Researcher: The target is a cyclic nucleotide-binding domain-containing protein from Bacteroides: MEAYLKKLCFEYQVEEKEVKELLARMERVYLDKGETIASATMPEQSLYIIVSGILHTFTTQQGEDKTVRFLSEGDAILCYNTSKHSVKTLTRCVAYYISEDEIEELCATSITFSNLIRQMMEYQFYLKEEMSVNARKLTIRERYLSLLSEIPDILYRVPLKYITYYLGADVTSLGYLAGSCK

The starting design is a 63-residue minibinder: MSKKKKKLIKRLIELMIELTVIGGEVKEEYVESKEKQLAKMSEEELEKEVKELEALVAILDNN

Structure prediction before any mutation:
Amino acid sequence: MEAYLKKLCFEYQVEEKEVKELLARMERVYLDKGETIASATMPEQSLYIIVSGILHTFTTQQGEDKTVRFLSEGDAILCYNTSKHSVKTLTRCVAYYISEDEIEELCATSITFSNLIRQMMEYQFYLKEEMSVNARKLTIRERYLSLLSEIPDILYRVPLKYITYYLGADVTSLGYLAGSCK
Amino acid sequence: MSKKKKKLIKRLIELMIELTVIGGEVKEEYVESKEKQLAKMSEEELEKEVKELEALVAILDNN
């Protein structure tokens, strides 16, 4: 079983056979670095399943894309009408894609597929809730170690500024604290 | 490439290895690929990156 598929099935608690049936209805797409696949101001109602690459969800503040969450191999991005974050690639990506219209058609004609989409949405809501709790409870170091457990090579794959935005670490004002004060 | 630029790249790689090792092992192909990317950056950009990585290390040590 391919690594992205193993991770997805484990994280979402779904069966490989059902996921493969879903993938057979999806289009394999190749995304360039810096490509926006969902915008907070123009919602896109689609599903992506990431085969390779890194993306982030973010909000734009003062012309800067402030990372909220990283997404990588085995993650699903179910963009539904209430998203307040944009989604953009940070590397070249390979993914599976299915449009909102096709999702609606499949859900209307297949209880198995309808249940699979609902399970993925429920897990996505759980992750969003968990992230909110963790942001209040975890230290910057704990959040960084958790990020490394998910994407061990992230420091080599994405610009540092997005990692510092995700952590809430102001490296520009604190840049010389190790040399200036302890 | 200048001596100053070579020193900056070496320092950056050392910091990146330090930051990665606290979460696990570092693969040599990642280091080699990153060295090639850094060689394309200006000395000014490299100096900024060193400062930001040093700040991140300090933040992680204190938090």
């Amino acid at each position: 079983m391919e690594a992205y598929l193993k991770k997805l099935c484990f994280e979402y608690q779904v069966e490989e056979k059902e996921v493969k049936e879903l993938l057979a209805r999806m289009e394999r797409v190749y995304l360039d670095k810096g490509e926006t696949i969902a915008s907070a101001t123009m919602p896109e109602q689609s599903l992506y399943i990431i085969v390779s690459g890194i993306l982030h969800t973010f909000t734009t503040q003062q012309g800067e894309d402030k990372t909220v969450r990283f997404l990588s191999e085995g993650d699903a991005i179910l963009c539904y009408n209430t998203s307040k974050h944009s989604v953009k690639t940070l590397t070249r990506c390979v993914a599976y894609y299915i449009s909102e219209d096709e999702i609606e058609e499949l859900c209307a004609t297949s209880i198995t597929f309808s249940n699979l989409i609902r399970q993925m949405m429920e897990y996505q809501f759980y992750l969003k809730e968990e992230m909110s709790v963790n942001a209040r409870k975890l230290t910057i170091r704990e959040r960084y170690l958790s990020l490394l457990s998910e994407i061990p090579d992230i420091l080599y794959r994405v610009p540092l500024k997005y990692i510092t935005y995700y952590l809430g670490a102001d490296v520009t004002s604190l840049g010389y604290l190790a040399g200036s004060c302890k | 490439m200048s001596k100053k630029k070579k020193k900056l790249i070496k320092r950056l790689i050392e910091l990146m290895i330090e930051l990665t090792v606290i979460g696990g092992e570092v693969k040599e192909e990642y280091v080699e690929s990153k060295e090639k990317q850094l060689a394309k950056m200006s000395e000014e950009e490299l100096e900024k990156e060193v400062k930001e990585l040093e700040a991140l290390v300090a933040i992680l040590d204190n938090n």

How does it sit?

Modeller: All structures and binding effects here are computed predictions, not measurements. Residues numbered up to 63 are the binder's, and higher numbers are the target's. Helix 1 lays Met16, Leu19, Thr20 and Ile22 across Tyr144, Leu145, Leu155 and Tyr156. The following loop reaches Asp153 and Tyr156, while helix 3 covers a largely hydrophobic surface including Ile140, Leu160 and Val171.

Researcher: Each step alters the parent sequence, meaning the best design so far. What does Gly23→Ser do?

Modeller: It comes out behind in the prediction. Gly23, in helix 1, grazes Leu145 and Leu148. There may be little room for a polar side chain, but the variant cannot be placed reliably.

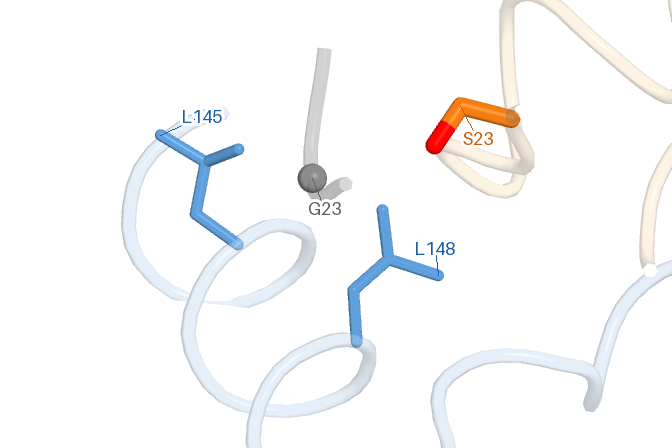
Gly23→Ser overlaid on the earlier pose near Leu145 and Leu148, with the old residue gray, the new orange and the target's blue. Throughout, dashed lines are the polar contacts of just the one model drawn; the text counts only contacts that most of the models share.

Researcher: And Met16→Lys + Leu19→Ile + Lys51→Gly?

Modeller: That is predicted to be damaging. In the parent sequence, Met16 rests against Leu155 and Tyr156, Leu19 meets Tyr144 and Leu155, and Lys51 in helix 3 skims Gly175. The variant's placement is uncertain, so contacts cannot identify the cause.

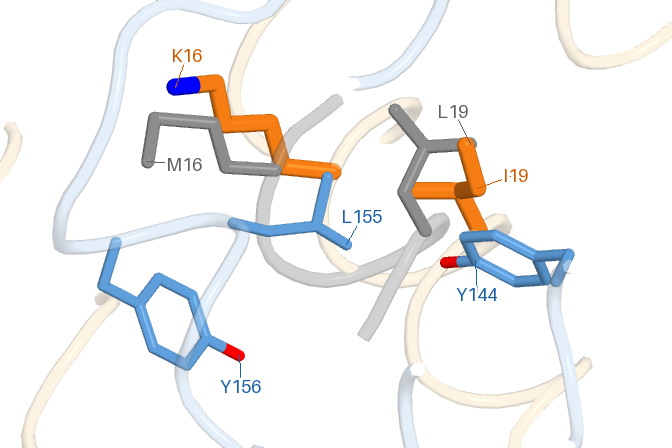
Leu19→Ile and Met16→Lys with target Tyr144, Leu155 and Tyr156.

Researcher: What about Tyr30→Met, in the loop?

Modeller: It comes out ahead in the prediction and becomes the parent sequence. Methionine stays against Asp153 and Tyr156 but gives up tyrosine's hydrogen bond to Asp153. A flexible side chain may fit more easily here.

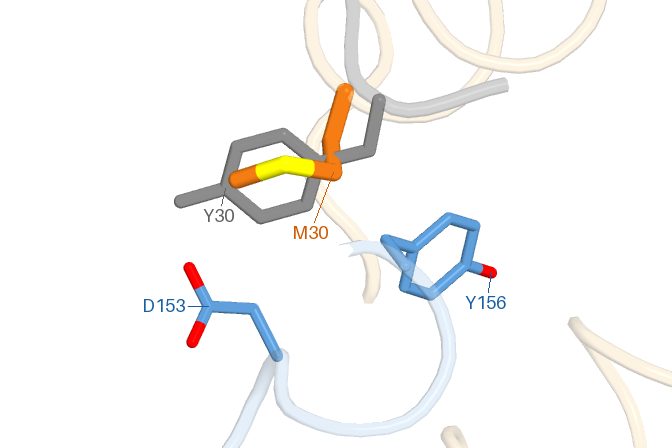
Tyr30→Met beside target Asp153 and Tyr156.

Researcher: Leu56→Val, in helix 3?

Modeller: The prediction puts it behind. Leucine brushes Leu160, Leu167 and Val171, whereas valine settles against Leu160 alone, perhaps too short for the patch. Thr20 gains a hydrogen bond to Tyr156, but Asn63 loses its hold on Thr139 and Ile140.

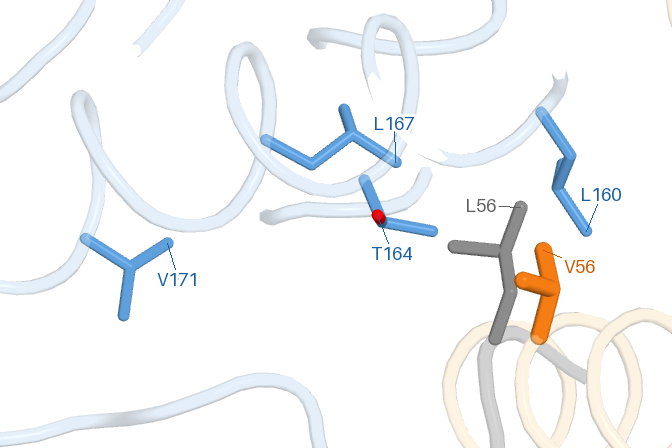
Leu56→Val among target Leu160, Thr164, Leu167 and Val171.

Researcher: How does Lys36→Arg fare?

Modeller: It is predicted to be tolerated, without gain, so it is not kept. Neither side chain at this helix 2 position steadily contacts the target.

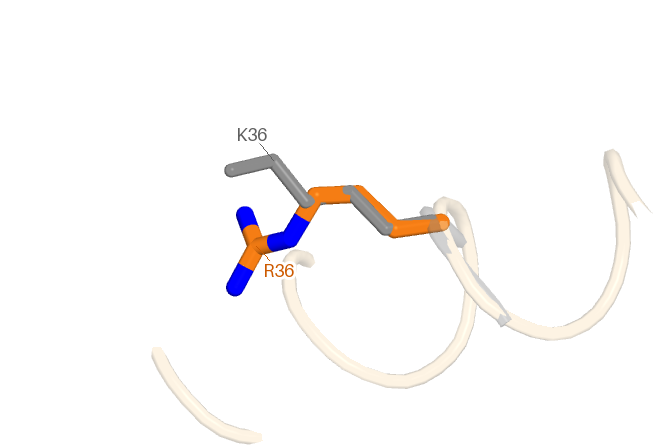
Lys36→Arg, with no target residue near enough to draw.

Researcher: And Glu52→Asp?

Modeller: It comes out about level, and the parent sequence stays. Glutamate in helix 3 leans on Val171, while the shorter aspartate only grazes Val171 and Leu160, apparently at little cost.

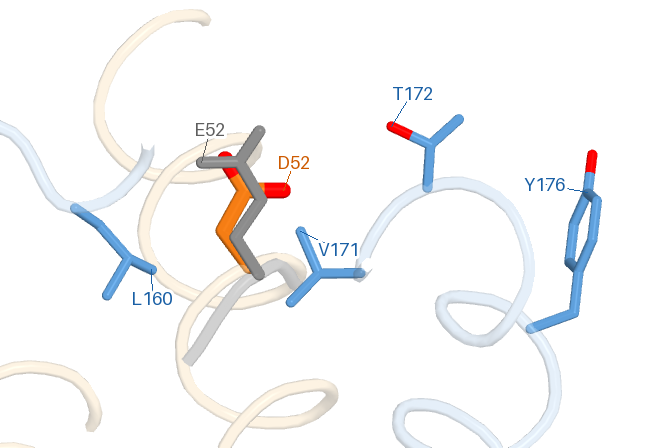
Glu52→Asp near target Leu160, Val171, Thr172 and Tyr176.

Researcher: What of Ile22→Val + Leu56→Lys + Asp61→Asn?

Modeller: It falls far behind in the prediction, with no dependable placement. Shortening Ile22 could weaken its packing with Tyr144 and Leu145, and Lys56 would bring charge to a hydrophobic patch. Asp61 only skims Arg141. The step isolates none of these effects.

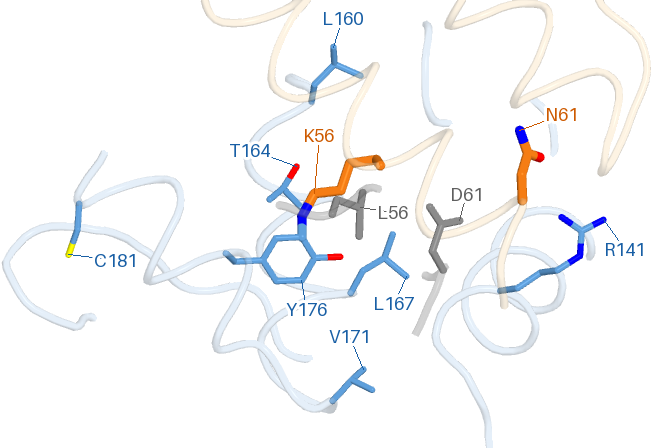
Leu56→Lys and Asp61→Asn with target residues including Arg141, Leu160 and Leu167.

Researcher: Val26→Asn + Met30→Gln + Lys34→Tyr, all in the loop?

Modeller: The set is predicted to be tolerated, but no better, and is not adopted. Positions 26 and 30 let go of the target, while Tyr34 keeps lysine's contact with Tyr156. The binder shifts, bringing Val21 against Leu148 and Leu155 but parting Ile22 from Leu145 and Leu53 from Leu160. Gains and losses may cancel.

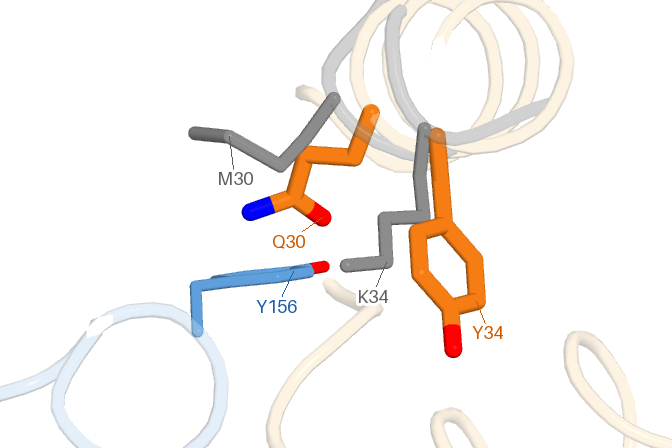
Met30→Gln and Lys34→Tyr near target Tyr156, with the old binder overlaid on the new pose.

Researcher: What happens with Met16→Tyr?

Modeller: The prediction is roughly unchanged, so methionine stays. Tyrosine covers the same Leu155 and Tyr156. New hydrogen bonds to Tyr156, a backbone one from position 16 and another from Thr20, bring no evident benefit.

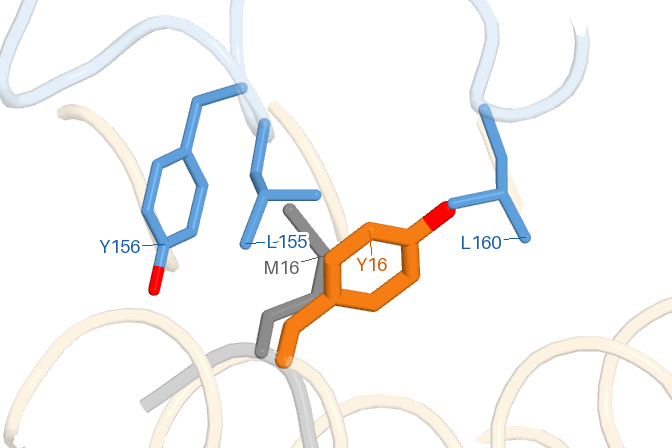
Met16→Tyr with target Leu155, Tyr156 and Leu160.

Researcher: And Val31→Leu + Glu52→Asp + Leu56→Phe?

Modeller: This is predicted to be advantageous, and all three enter the parent sequence. Where leucine made glancing contact, Phe56 nestles against Tyr144, Leu160, Thr164 and Leu167. Leu31 in the loop still meets Tyr156, Asp52 still meets Val171, and Met16 and Thr20 gain hydrogen bonds to Tyr156. The ring plausibly fills a hydrophobic hollow, though it is not tested alone.

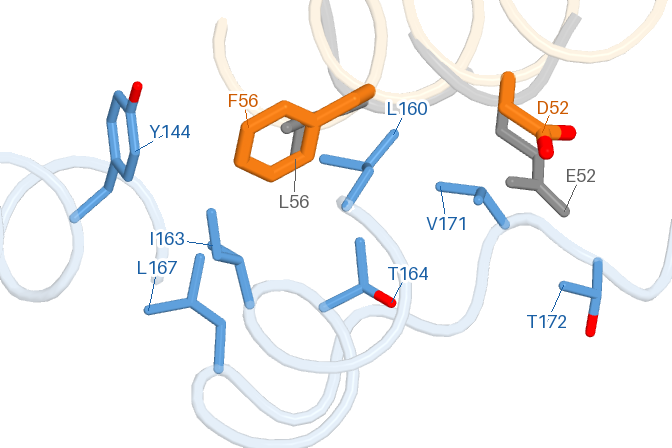
Leu56→Phe and Glu52→Asp with target residues including Tyr144, Leu160, Leu167 and Val171.

Researcher: How about Met30→Gln + Asp52→Glu + Phe56→Leu?

Modeller: It is predicted to be severely damaging. Position 56 returns to glancing contact, Gln30 trades packing against Asp153 and Tyr156 for a hydrogen bond to Asp153, and Glu52 keeps Val171. Ile22 also leaves Tyr144. Lost nonpolar packing is a likely cause.

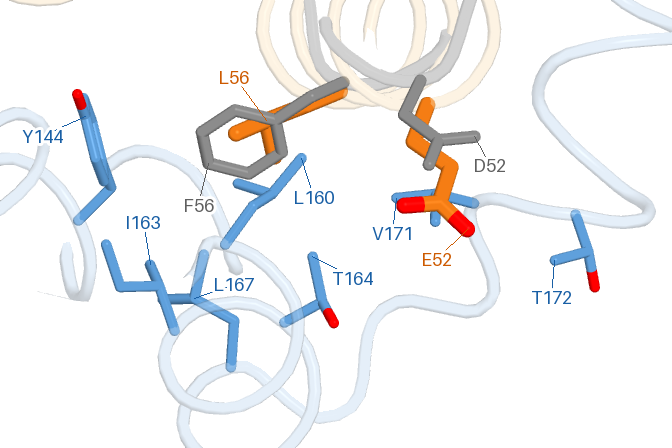
Phe56→Leu and Asp52→Glu with target residues including Tyr144, Leu160 and Val171.

Researcher: Met16→Lys on its own?

Modeller: It comes out far behind in the prediction. Lysine stays against Tyr156 and hydrogen-bonds to the Leu155 backbone, but positions 16 and 20 both lose their packing with Leu155 and their hydrogen bonds to Tyr156. The new bond apparently cannot compensate in this sequence.

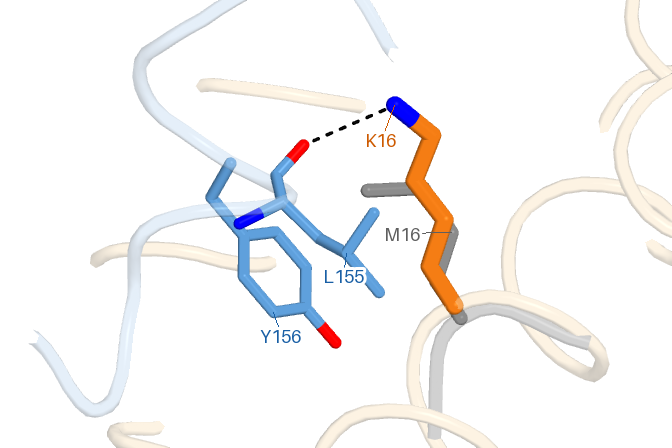
Met16→Lys beside target Leu155 and Tyr156.

Researcher: What about Leu19→Ile + Ala55→Val + Asn63→Leu?

Modeller: That lands behind in the prediction. Ile19 preserves leucine's contacts, and Val55 reaches beyond Val171 to Leu174 and Gly175. However, Leu63 loses asparagine's light touch around Ile140, Leu60 leaves Ile140, and Thr20 leaves Leu155, which may outweigh the gain.

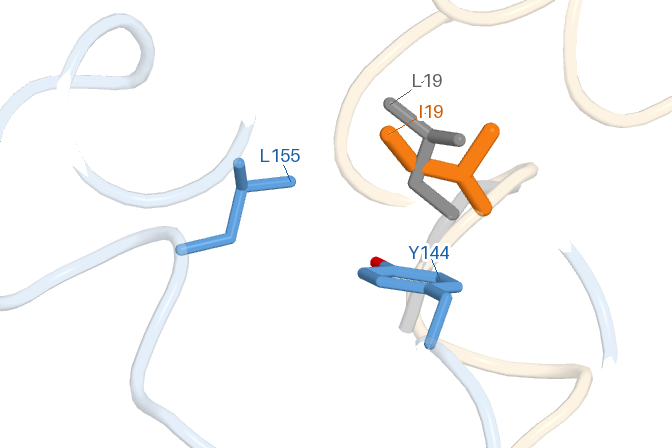
Leu19→Ile with target Tyr144 and Leu155.

Researcher: And Met16→Lys + Ile17→Ala + Lys51→Asn?

Modeller: The combination comes out ahead in the prediction and becomes the parent sequence. Lys16 makes the same contacts as it does alone. Ala17 forms a backbone hydrogen bond to Tyr156, which isoleucine only brushed, and Met30 gains Pro152. Position 51 has no steady contact either way. Since Lys16 alone is damaging, one or both companions matter; perhaps the smaller alanine lets helix 1 settle differently.

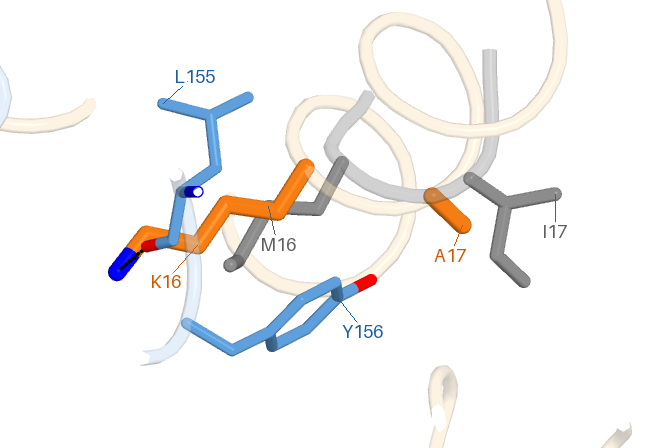
Met16→Lys and Ile17→Ala beside target Leu155 and Tyr156.

Researcher: Lys3→Glu + Ile22→Leu + Gly24→Ala?

Modeller: Together they are predicted to be very damaging. Leu22 loses isoleucine's contacts with Tyr144 and Leu145, suggesting that side-chain shape matters, and Met30 leaves Pro152. Position 3 in helix 1 and position 24 in the loop lack steady contacts before and after, but could act indirectly.

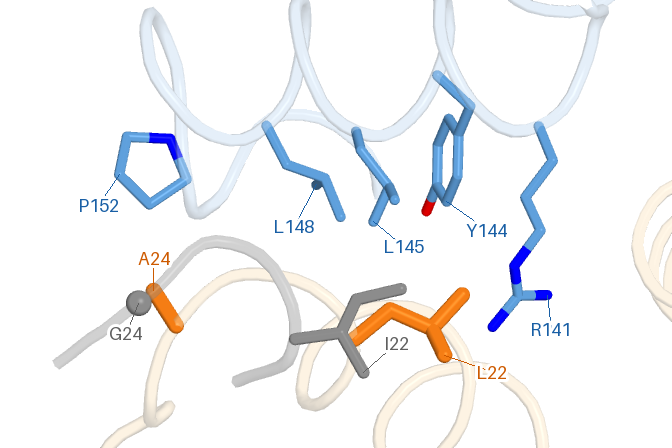
Ile22→Leu and Gly24→Ala with target residues including Tyr144, Leu145 and Pro152.

Researcher: How does Gly24→Ala + Glu35→Arg + Ala39→Glu do?

Modeller: The prediction leaves it far behind. Positions 35 and 39, in helix 2, remain off the interface. Ala24 picks up Pro152 as Met30 loses it, and the loop gains contact with Tyr156, but Ile22 leaves Tyr144. Replacing the flexible glycine may reshape the loop unfavorably.

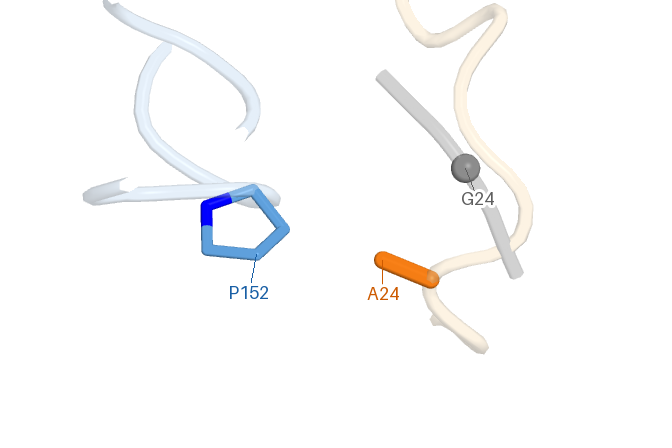
Gly24→Ala near target Pro152, with the old binder overlaid on the new pose.

Researcher: And Gly24→Ala + Lys40→Ala + Asp61→Glu?

Modeller: It too comes out far behind in the prediction. None of the new residues holds the target, and position 61 loses its faint contact with Arg141. Ile22 again leaves Tyr144, Met30 leaves Pro152, and Asn63 loses a backbone hydrogen bond with Ile140. The recurring Gly24→Ala is the suspect, though never isolated.

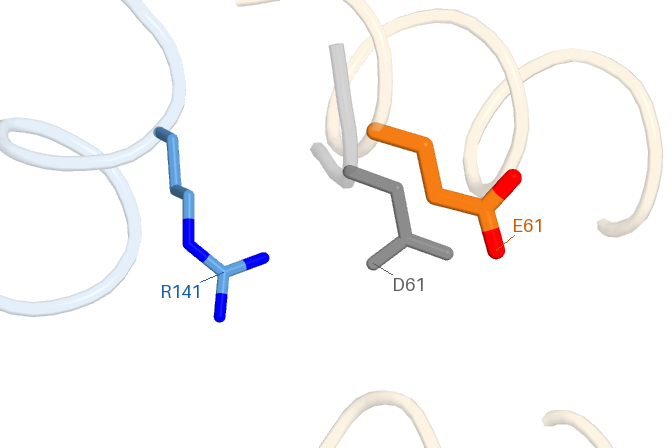
Asp61→Glu near target Arg141.

Researcher: What of Thr20→Gly + Leu31→Ile + Phe56→Leu?

Modeller: It is predicted to be heavily damaging, and no reliable pose emerges. Thr20 and Leu31 both lie against Tyr156 in the parent sequence. Glycine may loosen helix 1 and leucine may underfill the space around Phe56, but both are inferences.

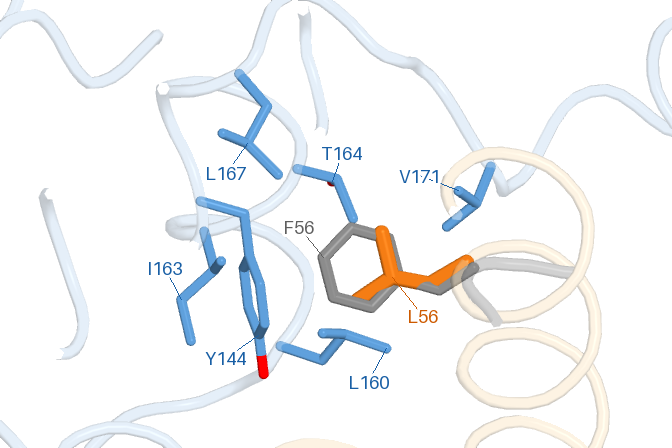
Phe56→Leu with target residues including Tyr144, Leu160, Thr164 and Leu167.

Researcher: Which design is best overall?

Modeller: The one carrying Met16→Lys + Ile17→Ala + Tyr30→Met + Val31→Leu + Lys51→Asn + Glu52→Asp + Leu56→Phe. It comes out far ahead of the start in the prediction, with a confidently modelled interface.

Its sequence is: MSKKKKKLIKRLIELKAELTVIGGEVKEEMLESKEKQLAKMSEEELEKEVNDLEAFVAILDNN

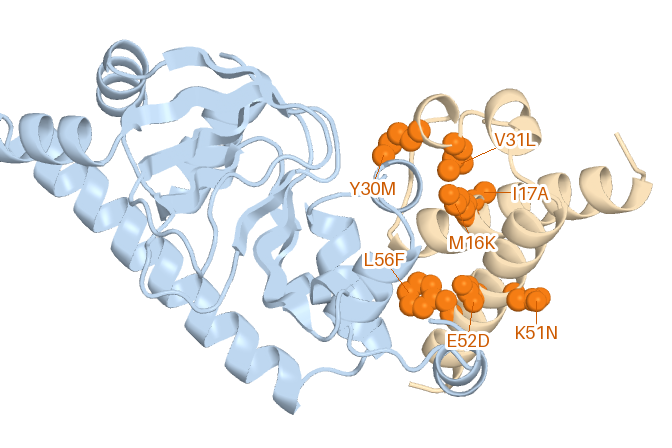
The final complex, with the target pale blue, the binder pale orange and side chains differing from the start as orange spheres.

Researcher: What does this target want from a binder?

Modeller: The predictions favor well-fitted hydrophobic packing supported by backbone hydrogen bonds. On helix 3, that means an aromatic ring at 56 against Tyr144, Leu160, Thr164 and Leu167, flanked by aliphatic Leu53, Ile59 and Leu60. Asn63 bonds to Thr139 and Ile140, and either acidic residue serves at 52.

On helix 1, they favor Leu19 and Ile22 around Tyr144, with Thr20 against Tyr156. Position 16 accepts methionine or tyrosine, while lysine comes out ahead only alongside Ala17 and Asn51. In the loop, they favor methionine at 30 near Pro152 and Asp153, and an aliphatic residue at 31 against Tyr156.

They disfavor serine at 23 and valine at 56. Less certainly, because those changes come in groups, they argue against a charge at 56 and against replacing Thr20, Ile22 or Gly24.